# Designing a minibinder against a PD(D/E)XK endonuclease domain

The target is a PD(D/E)XK endonuclease domain-containing protein from an Elusimicrobiota bacterium.

Target sequence: MSNQKNGARFEMTLKKILNDNGLFTLNLGYNETADLVVVDGKARLIECKVSHKPIWYRKNIKQYERLMQFVKRGKSVYIAIQFVIGHKATVKFYYLKNAPYPYKIDNGYTLEDFINHCKESDLK

Starting binder: SLKKIEAAAYRGVVDVFKQISENSKDSAEEIEKKKLKALEEIAGEVVLSYDEESSEEEPSESDESRLIAFIRRLVEWGRELIKNN

Co-folded model of the target and the binder:
Amino acid sequence: MSNQKNGARFEMTLKKILNDNGLFTLNLGYNETADLVVVDGKARLIECKVSHKPIWYRKNIKQYERLMQFVKRGKSVYIAIQFVIGHKATVKFYYLKNAPYPYKIDNGYTLEDFINHCKESDLK
Amino acid sequence: SLKKIEAAAYRGVVDVFKQISENSKDSAEEIEKKKLKALEEIAGEVVLSYDEESSEEEPSESDESRLIAFIRRLVEWGRELIKNN
Repeated sequence: MSNQKNGARFEMTLKKILNDNGLFTLNLGYNETADLVVVDGKARLIECKVSHKPIWYRKNIKQYERLMQFVKRGKSVYIAIQFVIGHKATVKFYYLKNAPYPYKIDNGYTLEDFINHCKESDLK
Repeated sequence: SLKKIEAAAYRGVVDVFKQISENSKDSAEEIEKKKLKALEEIAGEVVLSYDEESSEEEPSESDESRLIAFIRRLVEWGRELIKNN
């Protein structure tokens, strides 16, 4: 199984989960910016990654720079990482503006935390 | 302005849907799938373009709320257009 296949599967699964939880989520296709956008209260960009280690280091600096331009303009941008360790997959979210780097499995938001955060922001 | 972006988005969806239908040797199911994908891509480009067109001054919360409402309407309208075809 290829990393490309695992990444595409994670992206599709995450989109479904977010929509099933009432967060209107669109796939942005193969653009060079982000994979998903959550359009619920405010626009939130999500870039999806898969890691087979409990830590993730960025390698695509051009993508990082593009995402940071959106952050600078006040857009909410997240990295969603599916950590696949042994037989267990764990999804964590990192707010690109201020999450400690490198991204570790132990210091990310859970999927539930992210969903609750989106819903609470809509209420102001 | 957001009105200009909105009008362009509607025109873009209509144009792309016509192109997919006219130039496709695909089954009806494949045409529908291509239209749904194109619809989401256009909606996403509105989100990205809005941020680039906003020069400036802090966008208000009402401006973001208007964008979000537009995206929901655009996608719902496009899905109904596909369904009625």

All structures and binding effects here are computed and, however believable, have not been measured.

## The faces of helices 2 and 3

Problem 1. The starting binder is the first template. Its V75, on helix 3, rests against target F24 and L26, while its A43 grazes target L26 and its R79 grazes target F24. What does A43P/V75T/R79F do?

Solution. The design ranks far worse and has no reliable placement on the target. Proline may distort helix 2, and threonine adds polarity to a nonpolar contact, but this trial cannot separate the three substitutions.

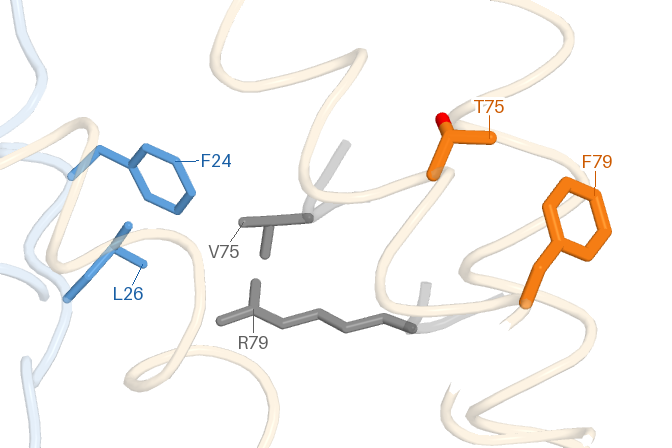
V75T/R79F overlaid on the template's pose near target F24 and L26, with old side chains gray, new ones orange and target residues blue. These views use one predicted model apiece and draw its polar contacts as dashes; the description keeps to bonds found in a majority of the models.

Problem 2. On helix 2, binder L48 lies against target L45 and F70. On helix 3, E61 only brushes target K124. How does L48V/E61K fare?

Solution. It ranks lower, and its docking is uncertain. Valine is shorter than leucine and less suited to a helix, so it may fit this patch poorly, although the charge reversal could also contribute.

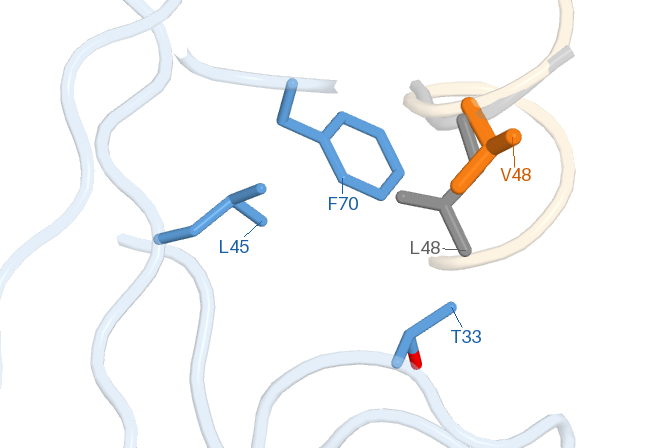
L48V beside target T33, L45 and F70.

Problem 3. Binder D51 contacts target F70 and K75, and binder R72 leans on target F24 while forming a salt bridge with target D40. What follows from D51T/E61Y/R72M, which also replaces the peripheral E61?

Solution. The modelled interface deteriorates, leaving no dependable pose to inspect. Methionine cannot form the salt bridge, but with three substitutions the cause stays open.

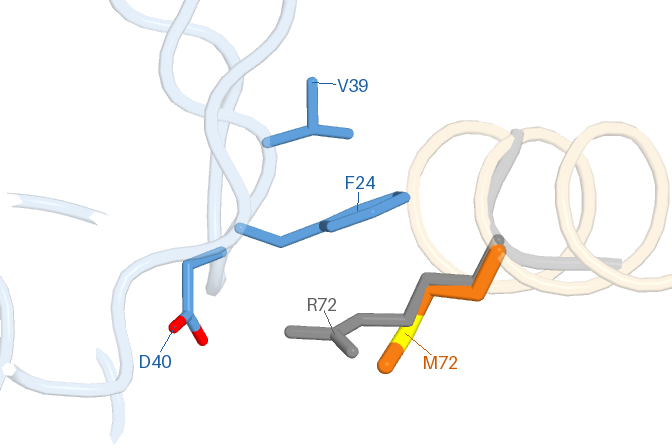
R72M overlaid on the template's pose near target F24, V39 and D40.

Problem 4. Suppose binder D51, on helix 2 against target F70 and K75, changes alone. How does D51L compare with the template?

Solution. The modelled interface improves, and D51L enters the template. Leucine keeps both neighbours and adds target A43 and L45. Elsewhere, binder V47 meets target V37, binder E52 meets target F70, and binder S54 hydrogen-bonds to target K75, though binder V75 leaves target L26. Despite the nearby lysine, this site is largely nonpolar, so it probably buries leucine more readily than a charged aspartate.

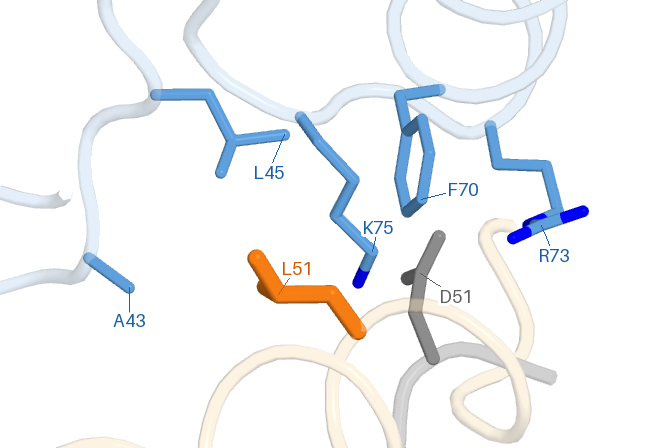
D51L among target A43, L45, F70, R73 and K75.

Problem 5. Binder L48 now sits against target T33 and F70. What is the effect of L48W?

Solution. This variant ranks worse. Tryptophan adds target L28 and N31, but binder L51 loses target A43 and binder E52 loses target F70. The double ring may be bulky enough to displace its neighbours, so extra contacts at one position need not help the whole interface.

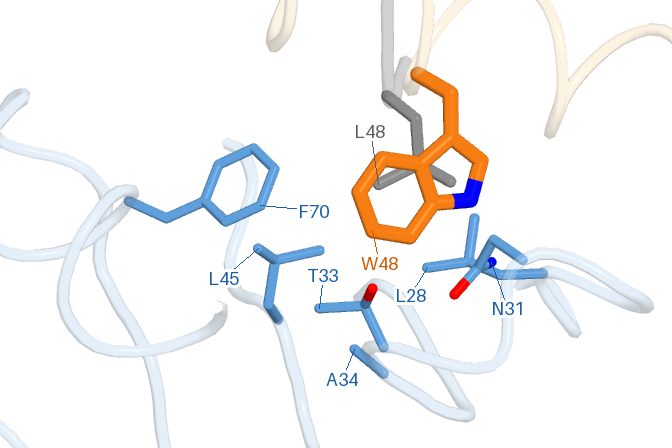
L48W with target L28, N31, T33, L45 and F70.

Problem 6. Binder V75 touches the ring of target F24. What happens with V75R?

Solution. The design ranks lower. Arginine still reaches target F24, but binder E64 and I68 both lose target K42, and E64 also loses its hydrogen bond to the backbone of target A43. A long, charged side chain here may shift helix 3.

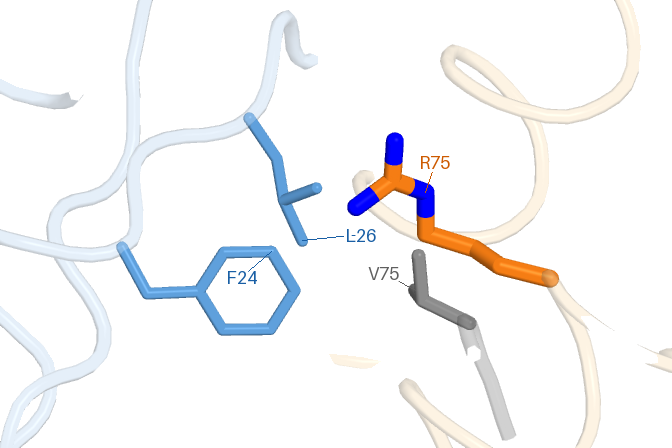
V75R near target F24 and L26.

## Helix 2 and the target segment around L28

Problem 7. Binder E41 lies against target G29, while E58, in a binder loop, has no lasting target contact. Where does E41N/E58A rank?

Solution. It ranks higher, and both substitutions are carried forward. Binder N41 only skims target N27, L28 and G29, and A58 still has no steady partner, so the contacts do not explain the gain. Removing two negative charges may help, but neither substitution can be credited alone.

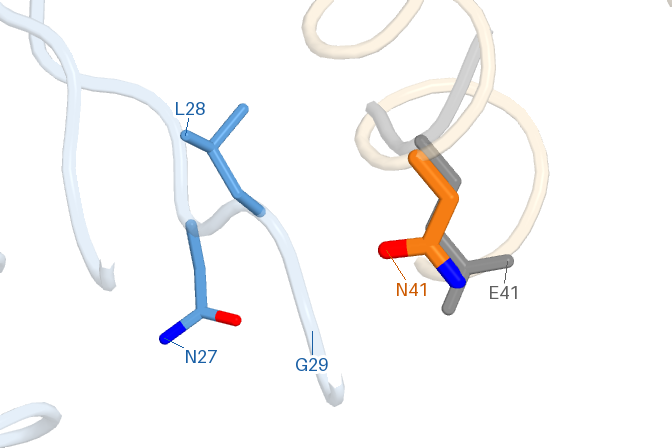
E41N beside target N27, L28 and G29.

Problem 8. Along helix 2, binder A43 grazes target L26, V47 covers target V37 and V39, and L51 nestles among target A43, L45, F70 and K75. What comes of A43N/V47A/L51N?

Solution. The modelled interface deteriorates sharply, and the binder cannot be placed with confidence. Shrinking one hydrophobic side chain and making another polar probably undermines the central patch, though the individual effects are unknown.

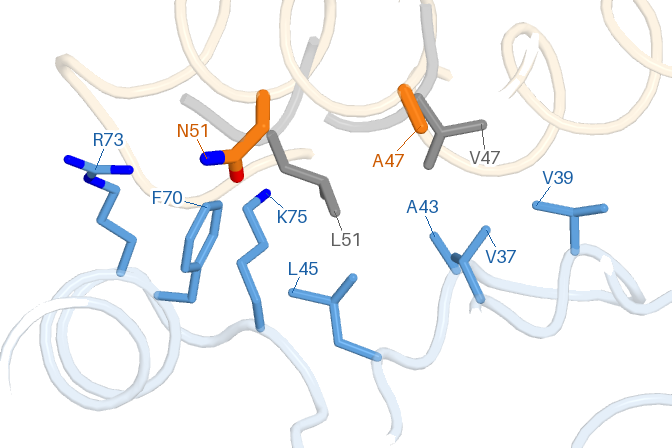
V47A/L51N overlaid on the template's pose near target V37, V39, A43, L45 and F70.

Problem 9. Binder A43 is at the fringe of target L26, and binder L48 now meets target L28 and L45. How does A43V/L48M fare?

Solution. It ranks worse. Valine engages target L26, methionine trades target L45 for T33, and binder I71 gains target V39. However, binder V47, L51 and R72 lose target V39, A43 and F24, respectively. The local gains seem to come with a poorer overall fit.

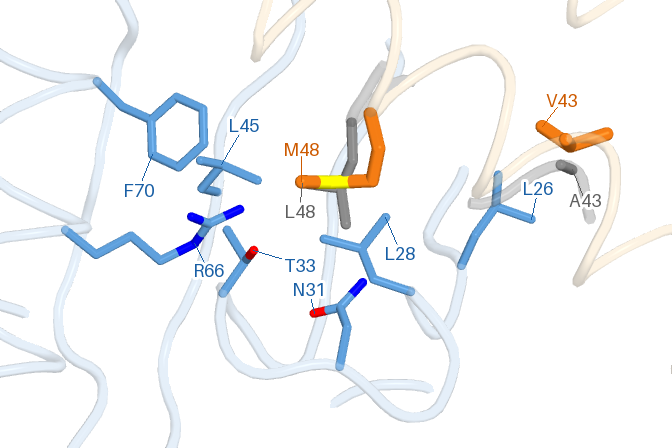
A43V/L48M with target L26, L28, T33, L45 and F70.

Problem 10. Binder E40 forms a salt bridge with target K15, touches target L26 and N27, and hydrogen-bonds to the latter's backbone. Binder S54 hardly reaches target R73 and K75. What does E40K/S54P do?

Solution. The variant ranks far lower, with no trustworthy pose. A lysine facing target K15 would be expected to repel it, while proline may constrain the binder's loop. Either could contribute.

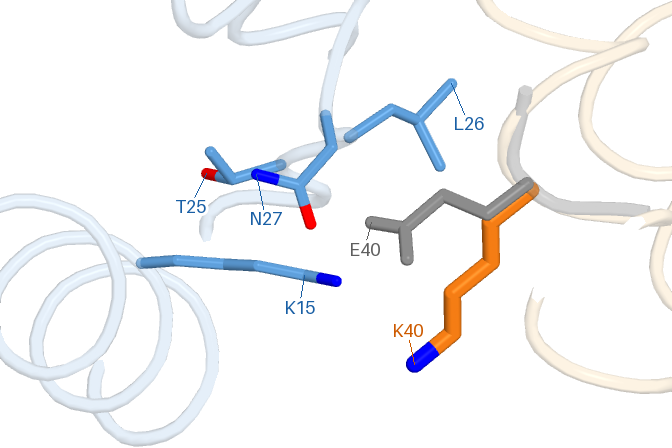
E40K near target K15, T25, L26 and N27.

Problem 11. Binder E45 makes only glancing contact with target L28, and binder L48, a helical turn away, rests on target L28 and L45. What is the result of E45N/L48F?

Solution. The modelled interface improves greatly, and this design becomes the template. Phenylalanine spans target L28, N31, T33, L45 and F70. Binder N45 lies against target L28 and hydrogen-bonds to its backbone and to target N31, while binder N41 gains a hydrogen bond to the backbone of target N27. A single flat ring plausibly fills the site better than leucine, valine or methionine without tryptophan's bulk, and the short amide appears to suit the polar rim. The gain belongs to the pair.

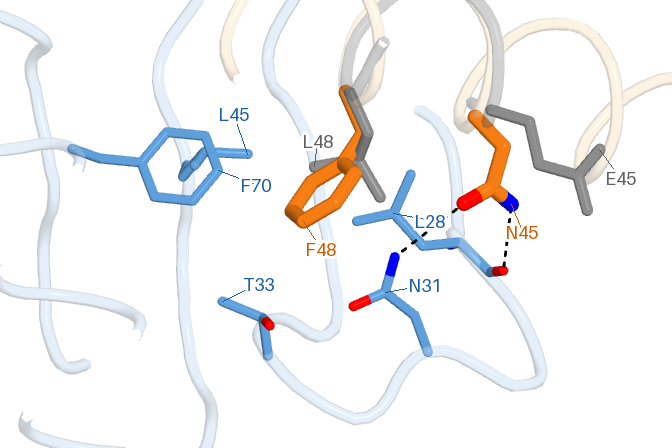
E45N/L48F among target L28, N31, T33, L45 and F70.

Problem 12. Binder L51 contacts target A43, L45 and F70, and binder R72 retains target F24 and its salt bridge to target D40. How does L51P/R72S compare?

Solution. It ranks far worse. Proline gives up the nonpolar contacts for a backbone hydrogen bond to target R73, and serine scarcely reaches target F24. Binder E40, V47 and E52 also lose packing. Both helices probably lose support, and proline may additionally bend helix 2.

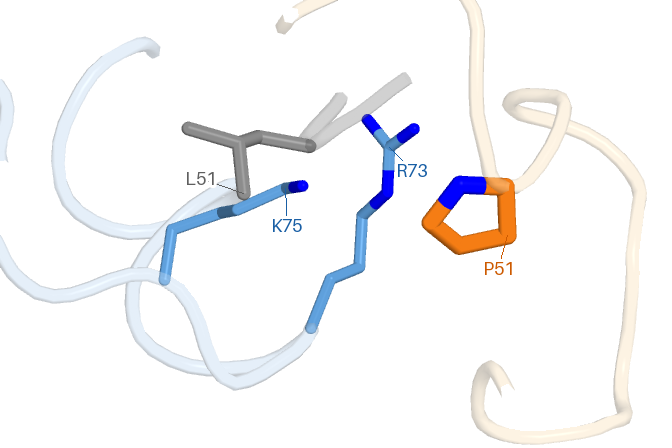
L51P near target R73 and K75, with the template overlaid on the variant's pose.

Problem 13. Binder N45 sits against target L28, with hydrogen bonds to that residue's backbone and to target N31. What does N45Y change?

Solution. The modelled interface deteriorates. Tyrosine merely brushes target L28, both hydrogen bonds vanish, and binder N41 loses its bond to target N27. Since glutamate also makes little contact here, asparagine's particular length and amide group probably matter.

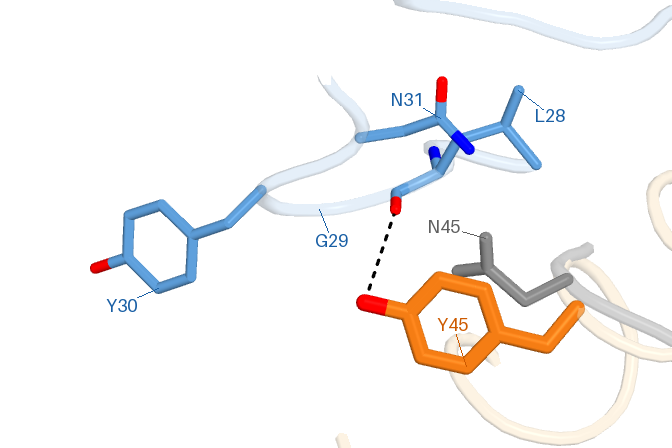
N45Y beside target L28, G29, Y30 and N31.

Problem 14. Binder E40 still lies against target K15, L26 and N27, with its salt bridge and its hydrogen bond to the backbone. What does E40K do on its own?

Solution. The design ranks far lower. Lysine keeps only target L26, and binder N45 loses its packing against target L28 and its bond to target N31. This substitution is therefore enough for a large drop without S54P, most likely because attraction to target K15 becomes repulsion.

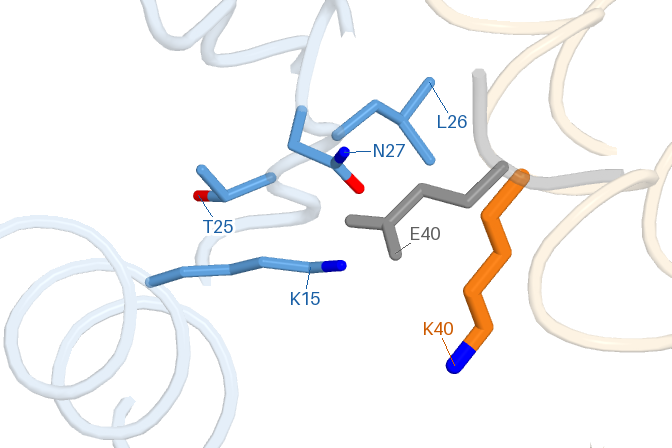
E40K with target K15, T25, L26 and N27.

## Helix 3 and the connecting loop

Problem 15. Binder S24 has no steady target contact, binder S54 hydrogen-bonds to target K75, and binder R72 touches target F24 and pairs with target D40. Where does S24P/S54T/R72H rank?

Solution. It ranks better, and all three substitutions join the template. Threonine preserves the bond to target K75. Histidine keeps target F24 and exchanges the salt bridge for a hydrogen bond to the backbone of target V39. Binder I68 gains target G41, and binder I71 gains target V39. The compact ring may let helix 3 settle closer, although either loop substitution could contribute. In this design, the salt bridge appears dispensable.

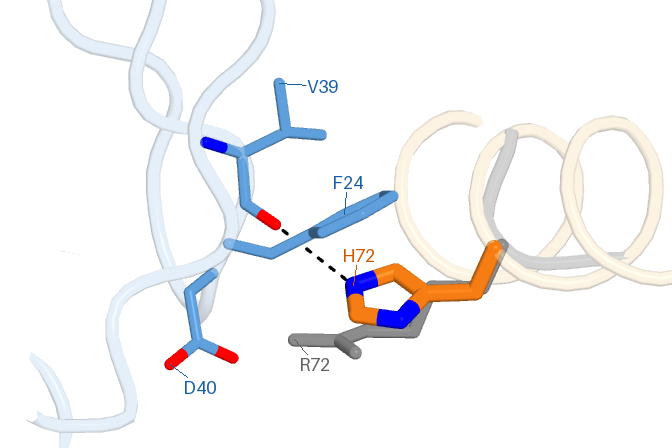
R72H beside target F24, V39 and D40.

Problem 16. Binder K33 and Y50 on helix 2, and S62 on helix 3, make no persistent contact with the target. What follows from K33A/Y50F/S62E?

Solution. The ranking is essentially unchanged, and the template stays. None of the new side chains engages the target, which probably explains the result. Nearby shifts may cancel: binder L51 and T54 lose target K75, while T54 gains target R73 and binder E64 gains target K42.

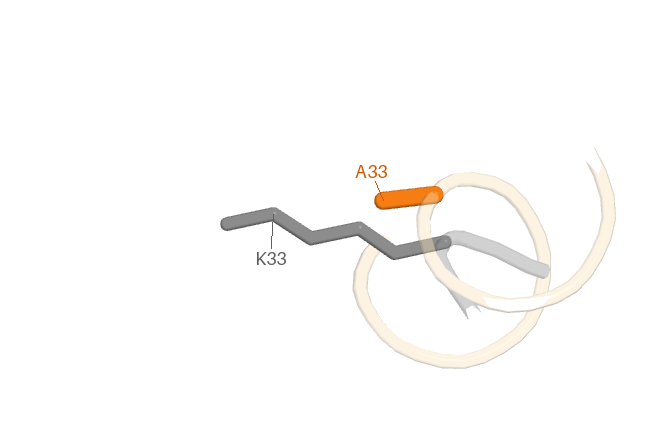
K33A, with no target residue close enough to be drawn.

Problem 17. In the binder's loop, S55 leans on target R73, and E56 shares a backbone-to-backbone hydrogen bond with it. How does S55D/E56S fare?

Solution. It ranks about level with the template and is not adopted. Aspartate only skims target R73 and K75, and binder I68 loses target G41. Serine keeps the backbone bond, adds another hydrogen bond to the backbone of target R73 and touches target G74. A link between backbones can plausibly tolerate different side chains.

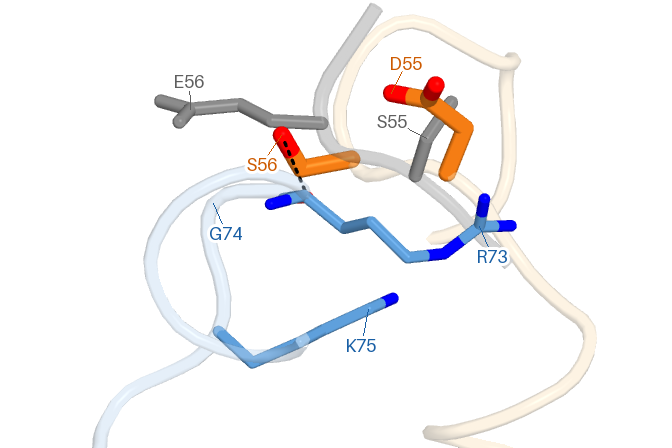
S55D/E56S near target R73, G74 and K75.

Problem 18. Binder E52 rests against target F70, and binder I71 against target V39. What is the effect of E52A/I71A?

Solution. The variant ranks worse. Binder A52 retains target F70 and hydrogen-bonds through its backbone to target R73, but A71 loses target V39 and only grazes target F24 and L26. Binder V47 also loses target V37, and T54 its bond to target K75. The gap left by isoleucine is the likelier cause.

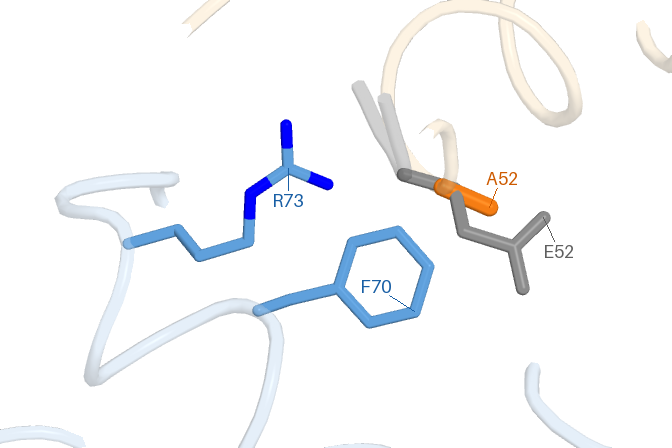
E52A beside target F70 and R73.

Problem 19. With binder E52 against target F70 and the backbone of binder E56 bonded to target R73, what does E52A/E56S do?

Solution. The ranking holds about steady, and the template is kept. Both contacts survive, A52 adds a backbone hydrogen bond to target R73, and S56 reaches target G74. Tolerance of E52A here suggests that I71A accounts for the previous trial's decline.

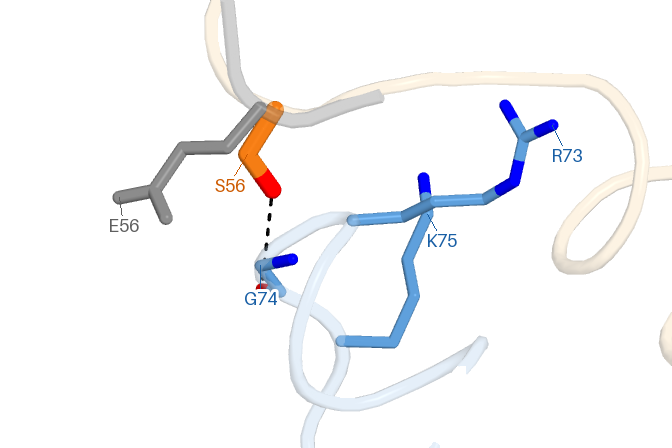
E56S with target R73, G74 and K75.

## The whole interface

The best design is the template from trial 15, which carries S24P/E41N/E45N/L48F/D51L/S54T/E58A/R72H. It ranks far better than the starting binder, and its interface is predicted with confidence.

Final binder: SLKKIEAAAYRGVVDVFKQISENPKDSAEEIEKKKLKALENIAGNVVFSYLEETSEEAPSESDESRLIAFIHRLVEWGRELIKNN

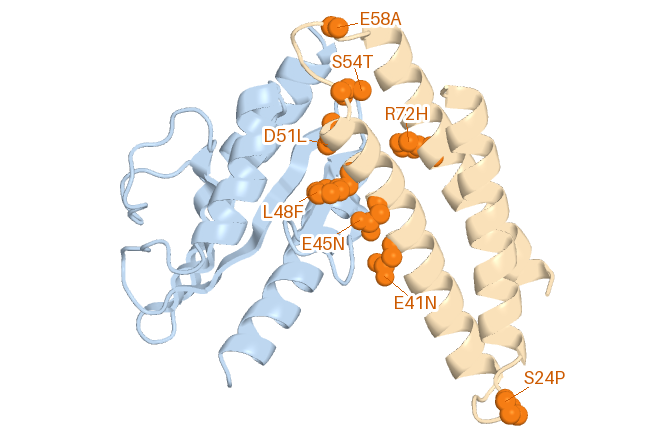
The final complex, with the target pale blue, the binder pale orange and side chains that differ from the start as orange spheres.

The predictions favor a hydrophobic ridge on binder helix 2: V47 against target V37 and V39, F48 reaching from target L28 to L45 and F70, and L51 among target A43, L45, F70 and K75. Leucine at 51 has the support of a single substitution, whereas phenylalanine at 48 shares its gain with N45.

Beside that ridge, they favor well-matched polar groups. Binder E40 pairs with target K15, and asparagines at binder positions 41 and 45 hydrogen-bond to the target's backbone at N27 and L28.

On helix 3, the preferred design holds I68 and I71 against target V39, and H72 and V75 against target F24, with histidine also bonding to the target's backbone. Binder positions 52, 55 and 56 appear more tolerant, as do 33, 50 and 62 outside the interface.

The predictions argue most directly against lysine at binder position 40, tyrosine at 45, tryptophan at 48 and arginine at 75. Combined substitutions also suggest avoiding proline within helix 2, smaller side chains at 47, 48 and 71, and polar ones at 51.